Mutating a nanobody against an SMI1/KNR4 family protein

The starting design was a nanobody (VHH) directed at an SMI1/KNR4 family protein from Flavobacteriales, possibly a single domain of it. Every structure and outcome here was predicted by computer and assessed at the interface, with nothing measured.

Target sequence: MKKEKKIIEISKKILKDFGREYFGDTFDLRSPQELKDRGNYEYSYDVWKLYVDVPDEQFGGQSPFSICFRDDTLEPFMFHDGGAEGRTPDLEILEKNGNYIIGDEWKG

Starting nanobody: QVQLVESGGGLVQAGGSLRLSCAASGFTYRVWRMEWYRQAPGKEREGVALYFFSGHGTRYADSVKGRFTISRDNAKNTVYLQMNSLKPEDTAVYYCNVAQLDPFFGGKFYWGQGTQVTVSA

Predicted complex (target, then binder):
Amino acid sequence: MKKEKKIIEISKKILKDFGREYFGDTFDLRSPQELKDRGNYEYSYDVWKLYVDVPDEQFGGQSPFSICFRDDTLEPFMFHDGGAEGRTPDLEILEKNGNYIIGDEWKG
Amino acid sequence: QVQLVESGGGLVQAGGSLRLSCAASGFTYRVWRMEWYRQAPGKEREGVALYFFSGHGTRYADSVKGRFTISRDNAKNTVYLQMNSLKPEDTAVYYCNVAQLDPFFGGKFYWGQGTQVTVSA
């Protein structure tokens, strides 16, 4: 199974577990190489970043909803719901009893 | 080079209509969203209308709902603000704000220089 397809499947489960509606035709996945080529790459490991559009967007939102995954394990570790007005934090993604749950502010 | 060109402002009598345009060019990544903001003298800039280029969302300030409509020409990165039933309170400089979807940062934002709308009693 290709990593991209697995990441999209996990992303859908995360959104379901968080109770967050999304527009499924807007998935936009960025590879580790794309992120590194852009510059300002801060991770010590390879990362995939998935963007998706969500409803209830506010004026002044920072970015689409995003989820970061480790390349080596395909584990999600952080998300940002950036469609809200103002600044919103990056939050940890945790796994408990087969469900994804929202953790504390991600520290890096 | 990213460029934003607003047009369509001017002087209009109360009850009249104007159509603003914001033409965006020079993006290397897809355009994610566009917003119209306005700023009256002595006031803070406020959001007016929001359009997502995916087609799945629009949003309006309560003060303009039912009077203003944001729309897009799908063949180009141009967004319109149709302003009907204009009131003197709508007098402001109107700015477009465009975000492209940067692979690393998400939204990368660009502002126009603004277009004046003046609504006389």

Residues are numbered sequentially along each chain, without an antibody numbering scheme. The nanobody's CDR3 loop (L101 to F109) lay across the target's helical L35 and R38 and its strand residues K49 and Y51. CDR2 reached target F23, D25 and D53. The target loop from E57 to P64 met all three CDRs and the framework.

Each mutant was compared with the template, the best design up to that point. Mutations always refer to the nanobody.

1. In Y29F/L101G/K108I, Y29 had grazed target R38, L101 had rested against target Y51 and P64, and K108 had held its positive charge near R38. The mutant scored below the template. F29 leaned on R38, but G101 and I108 made no lasting contact, and nanobody P103 lost its hold on target R30 and Y51. Removing the leucine probably cost more than relieving the charge repulsion gained.

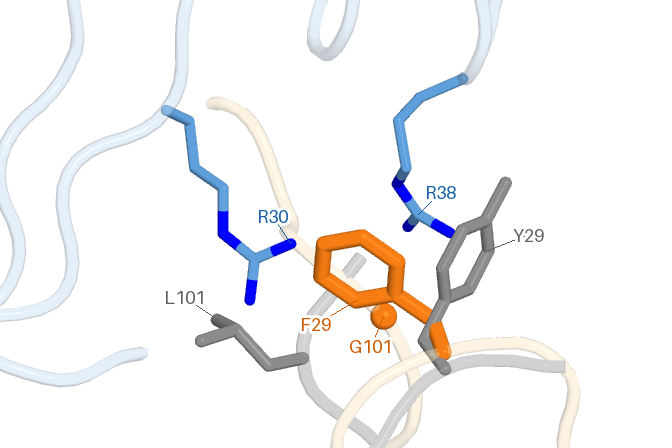
L101G and Y29F near target R30 and R38, with the old binder overlaid on the new pose (old side chains gray, new ones orange, target blue). Only one of the repeated predictions is pictured each time, with dashes for its possible hydrogen bonds; the description keeps to bonds found in a majority of the models.

2. G47K/F52Y/F109M changed a framework glycine that skimmed target F59, and phenylalanines lying against target E57 and Q62, respectively. It scored far below the template. The prediction found no reliable placement, leaving no contacts to explain the drop.

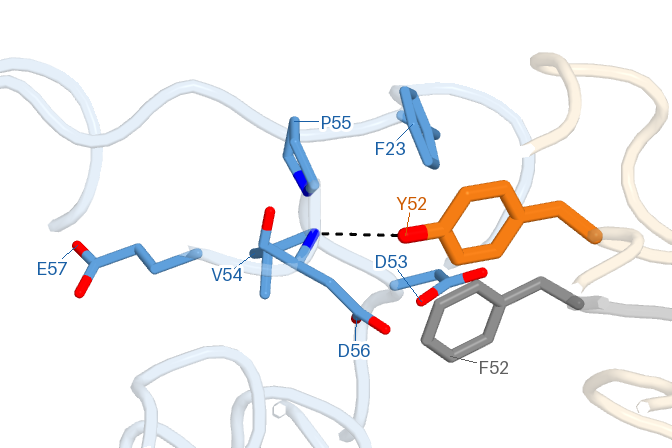
F52Y beside target D53, D56 and E57.

3. Before F52R/S54D/D102T, F52 touched target E57, S54 hydrogen-bonded to target D53, and D102 formed a salt bridge with target R38. The score fell far below the template's, and the pose became uncertain. Putting an aspartate beside D53 and removing the charge partner of R38 were both plausible causes.

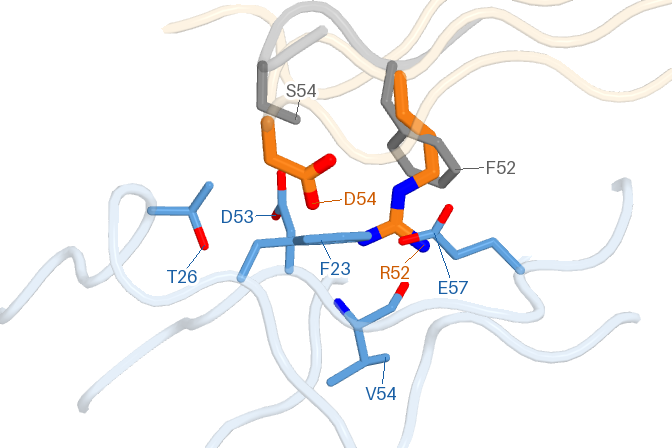
F52R and S54D overlaid on the earlier pose, near target D53 and E57.

4. V48F/F52R/G106T replaced a framework valine at the edge of target F59, the ring against target E57, and a glycine whose backbone bonded to target Y51. This mutant scored below the template. F48 stayed peripheral, while R52 gained a salt bridge to target D56 and a hydrogen bond to the backbone of target V54. T106 touched target S63, but it and nanobody P103 lost their bonds to Y51, which may have outweighed the gains.

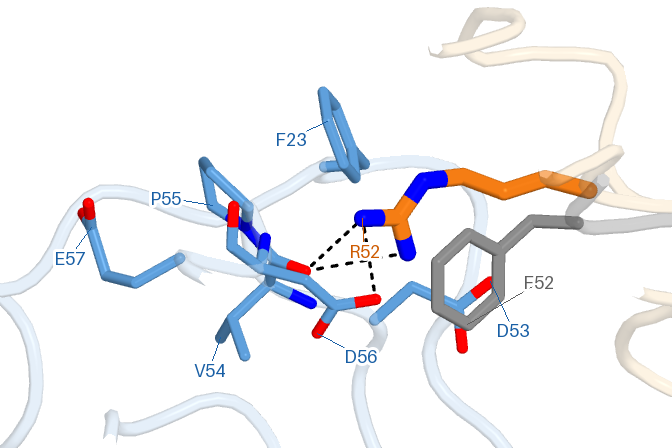
F52R among target V54, D56 and E57.

5. F104R/F105G/F109N removed three CDR3 rings: F104 from among target L35, R38 and Y43, F105 from target N40, and F109 from target Q62. The result was far below the template, with no dependable pose. An arginine probably suited the partly hydrophobic, positively charged site around R38 poorly.

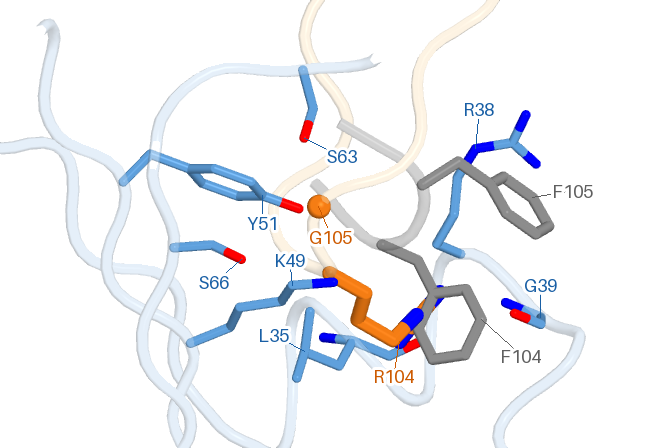
F104R and F105G overlaid on the earlier pose, near target L35, R38 and K49.

6. In G47Y/L101R/F105Q, the original residues had brushed target F59, covered target Y51 and P64, and met target N40, respectively. The mutant scored far below the template and could not be placed with confidence. Losing the nonpolar cover at position 101 may have contributed.

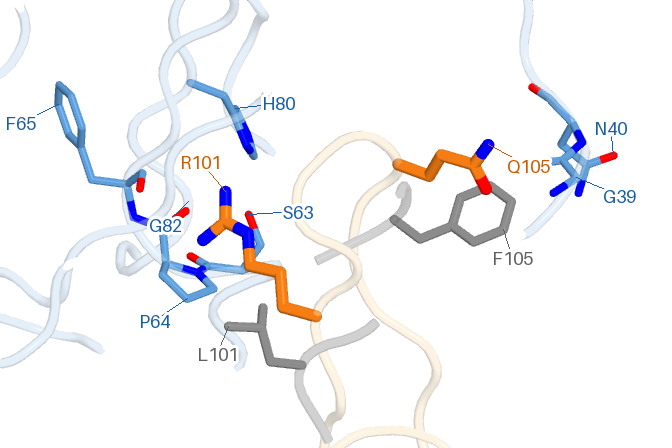
L101R and F105Q overlaid on the earlier pose, near target N40 and P64.

7. R30S/F105G/G107A altered the nanobody's salt bridge to target D28, its contact with target N40, and a glycine bonded backbone to backbone with target Q62. Its score was far below the template's. No trustworthy pose emerged, so the lost salt bridge was only one suspect.

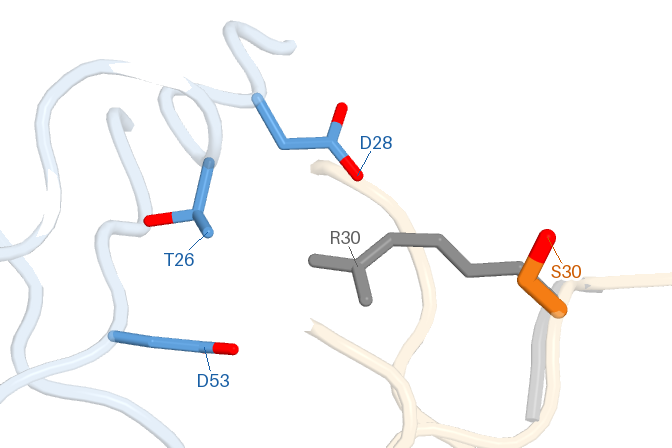
R30S overlaid on the earlier pose, near target T26, D28 and D53.

8. F52L/S54A/G106H changed the ring against target E57, the serine bonded to target D53, and the glycine bonded to target Y51. It landed far below the template, without a settled placement. Alanine could not replace the serine's hydroxyl, and histidine may have crowded the CDR3 turn.

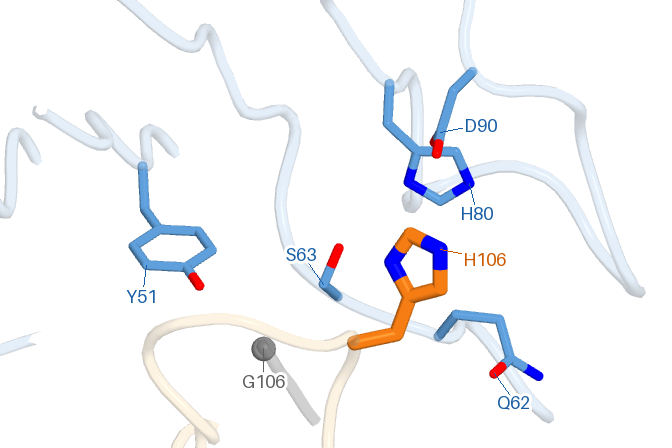
G106H near target Y51, Q62 and S63.

9. For Y29S/G47N/L50F, Y29 had lightly touched target R38, G47 had skimmed target F59, and L50 had pressed against that same ring. The mutant scored far below the template. Its pose was unreliable, though crowding around F59 was a possible cause.

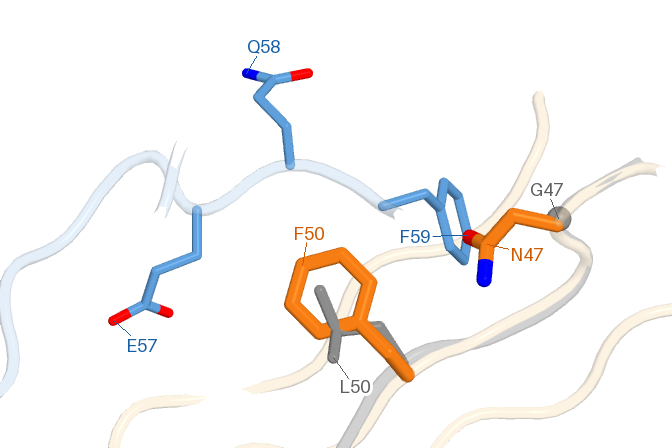
L50F and G47N overlaid on the earlier pose, beside target E57, Q58 and F59.

10. Y29L/F104L/F105V replaced the tyrosine grazing target R38, the ring among target L35, R38 and Y43, and the ring on target N40. It scored above the template and took its place. L29 and nanobody P103 now lay against R38. L104 touched R38 and target Y41, keeping the backbone bond to target K49 but not the one to Y51, while V105 made only glancing contacts. Smaller nonpolar residues may have fitted better around the long R38 side chain, though no single mutation could be credited.

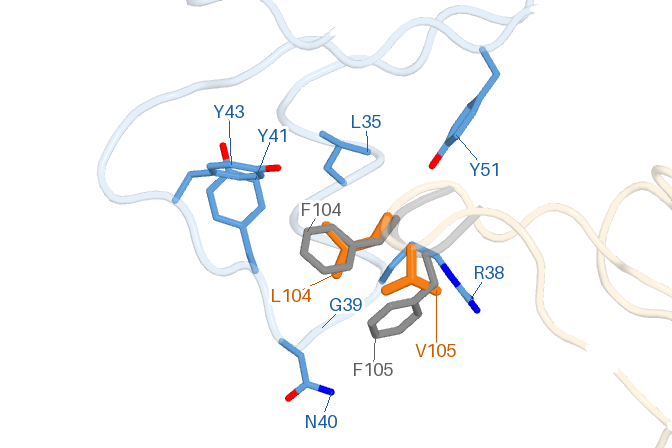
F104L and F105V near target L35, R38, N40 and Y41.

11. In the new template, L29 rested on target R38, F52 only brushed target D56, and F109 lay against target Q62. L29Q/F52L/F109W scored above it and became the next template. Q29 hydrogen-bonded to target R30, L52 settled against target E57, W109 bonded to the Q62 backbone, and nanobody L101 also reached target D28. The added hydrogen bonds plausibly helped. F52L had also appeared in mutant 8, so its value could not be judged apart from its companions.

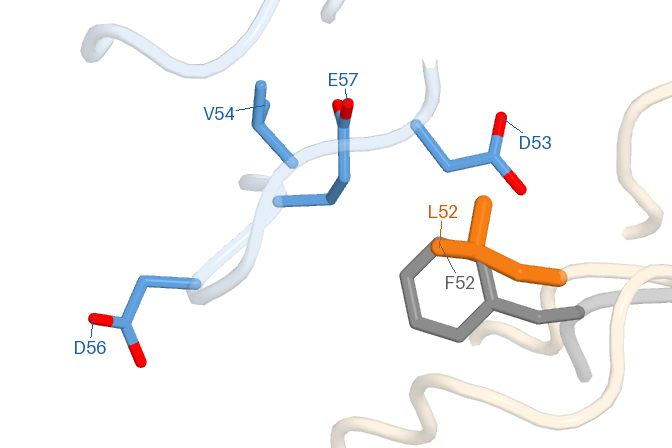
F52L near target D53, D56 and E57.

12. G47M/L52I/S54D changed the glycine near target F59, the leucine on target E57, and the serine bonded to target D53. The score dropped far below the template's, and no convincing pose remained. As in mutant 3, D54 may have been repelled by this acidic patch.

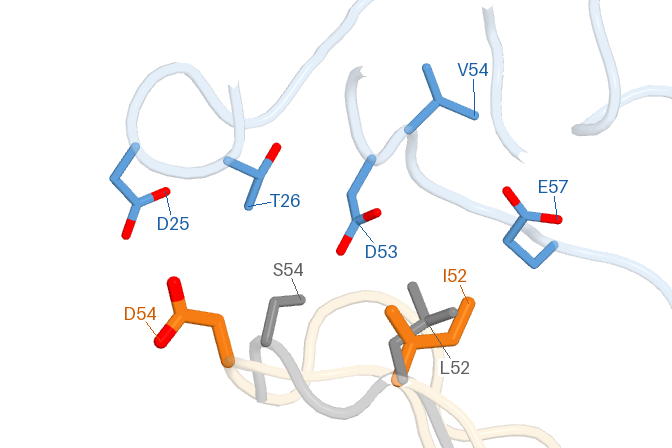
L52I and S54D overlaid on the earlier pose, near target D25, D53 and E57.

13. Before A49L/P103D/V105Q, A49 scarcely touched target F59, P103 lay on target R38 and bonded through its backbone to target Y51, and V105 grazed both of these. The mutant scored far below the template. L49 remained marginal and Q105 had no stable partner. D103 formed a salt bridge with R38 but lost the Y51 bond, and nanobody L104 let go of target R38 and K49. The new charge pair apparently could not make up for a disturbed loop.

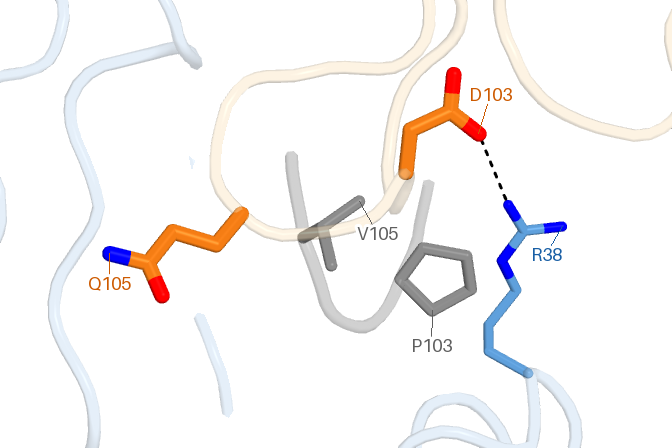
P103D and V105Q near target R38, with the old binder overlaid on the new pose.

14. L52G/L104D/V105I replaced the leucine on target E57, the leucine among target L35, R38, N40 and Y41, and the lightly engaged valine beside it. It scored far below the template and lacked a credible pose. Even with R38 nearby, position 104 seemed to need a nonpolar side chain.

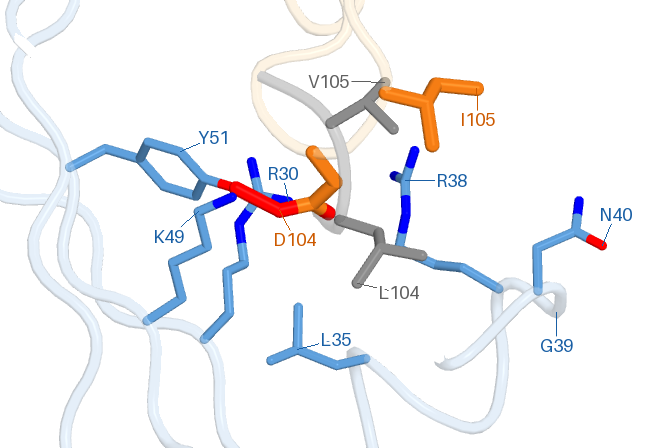
L104D and V105I near target L35, R38 and K49.

15. In Q29N/G47R/D102H, Q29 had bonded to target R30, G47 had skimmed target F59, and D102 had paired with target R38 and bonded to target Y51. Its score sat far below the template's, with the placement unresolved. Histidine, like threonine earlier, lacked the negative charge that probably suited R38.

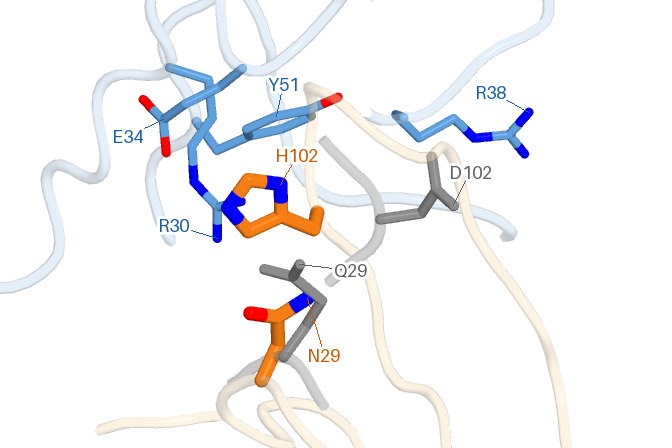
D102H and Q29N overlaid on the earlier pose, near target R30, R38 and Y51.

16. V48M/A49I/P103V changed two framework residues on the fringe of target F59 and the proline engaging target R38 and Y51. The mutant scored far below the template. M48 and I49 stayed peripheral, and V103 touched target R30, L35 and R38 while keeping its Y51 bond. Nanobody G106 lost its own bond to Y51, but the contacts hardly explained so large a fall.

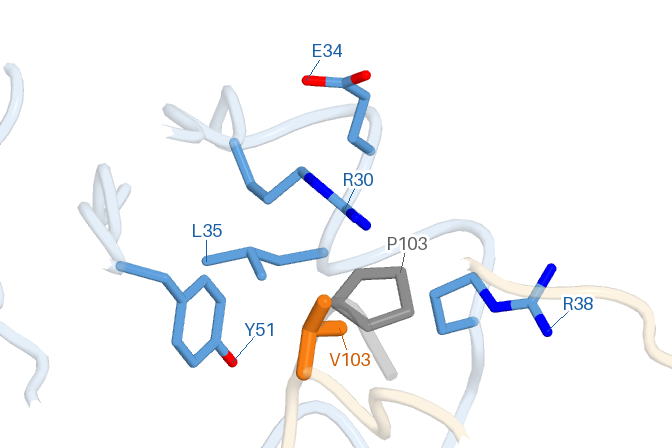
P103V among target R30, L35, R38 and Y51.

17. For A49G/L50I/P103Q, A49 had grazed target F59, L50 had covered target E57 and F59, and P103 had held target R38 and Y51. The outcome was far below the template. G49 stayed marginal and I50 added target Q58, but Q103 merely brushed target Q62. Nanobody Q29 and W32 lost hydrogen bonds, and the R30 residues of the two chains came close. The rigid proline may have been organizing CDR3 and its neighbors.

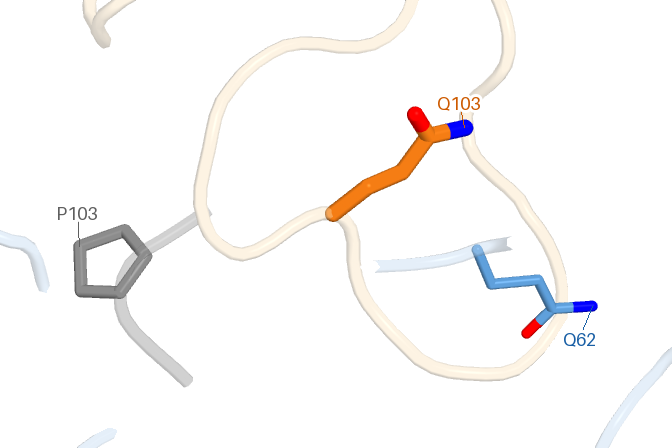
P103Q near target Q62, with the old binder overlaid on the new pose.

18. L101Y/L104Q/G107Q replaced the leucine on target D28, Y51 and P64, the leucine beside target L35 and R38, and a glycine skimming target Q62 to P64. This mutant scored far below the template and had no reliable pose. Making both leucine positions more polar probably spoiled their fit.

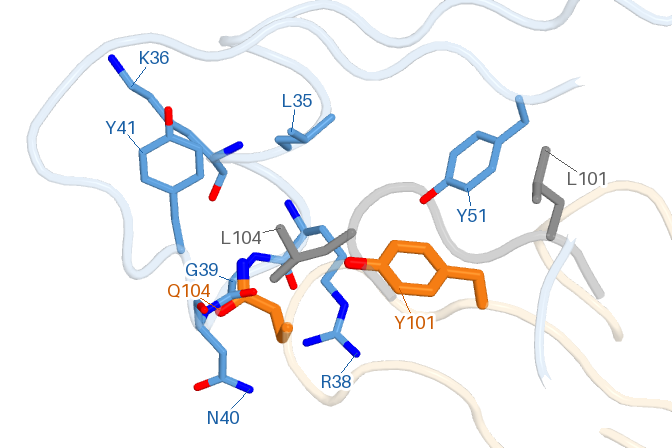
L104Q and L101Y overlaid on the earlier pose, near target L35, R38 and Y51.

The best design was mutant 11, carrying Y29Q/F52L/F104L/F105V/F109W relative to the start. It scored far above the starting design, although its predicted interface was only moderately confident.

Final nanobody: QVQLVESGGGLVQAGGSLRLSCAASGFTQRVWRMEWYRQAPGKEREGVALYLFSGHGTRYADSVKGRFTISRDNAKNTVYLQMNSLKPEDTAVYYCNVAQLDPLVGGKWYWGQGTQVTVSA

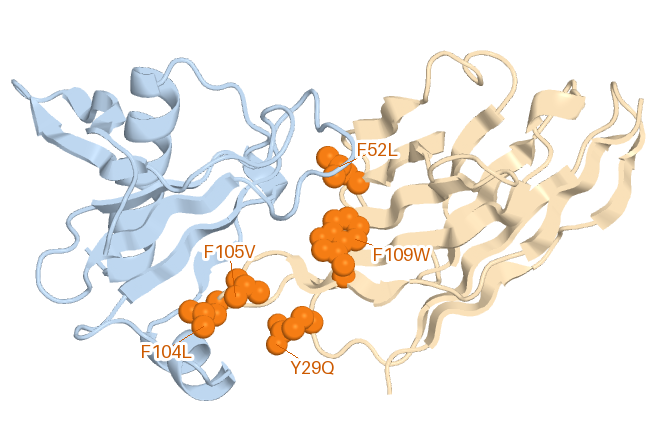
The final complex, with the target pale blue, the nanobody pale orange, and side chains that differ from the start as orange spheres.

Because mutations always came in groups, preferences at single positions remained inferences. In CDR3, the predictions favored leucine at 101 over target Y51 and P64, aspartate at 102 against target R38, proline at 103, and a nonpolar residue at 104 beside target L35 and R38. Backbone bonds to target K49 and Y51 accompanied this arrangement, as did glycines at 106 and 107.

Elsewhere, they favored nanobody R30 opposite target D28, a small hydroxyl at 54 for target D53, and leucines at 50 and 52 along target E57 and F59. Q29 and W109 supplied hydrogen bonds to target R30 and Q62. Nanobody W32, R33 and R59 held the target loop from E57 to P64, and H56 held target F23 and D25, but none of the four was varied.

The predictions argued against a charged or polar residue at 104, an acid at 54, and replacing L101, D102 or P103. Every mutant that altered framework positions 47 to 49 also scored lower. New salt bridges did not rescue mutants in which CDR3 lost backbone bonds to the target's K49 and Y51 strand.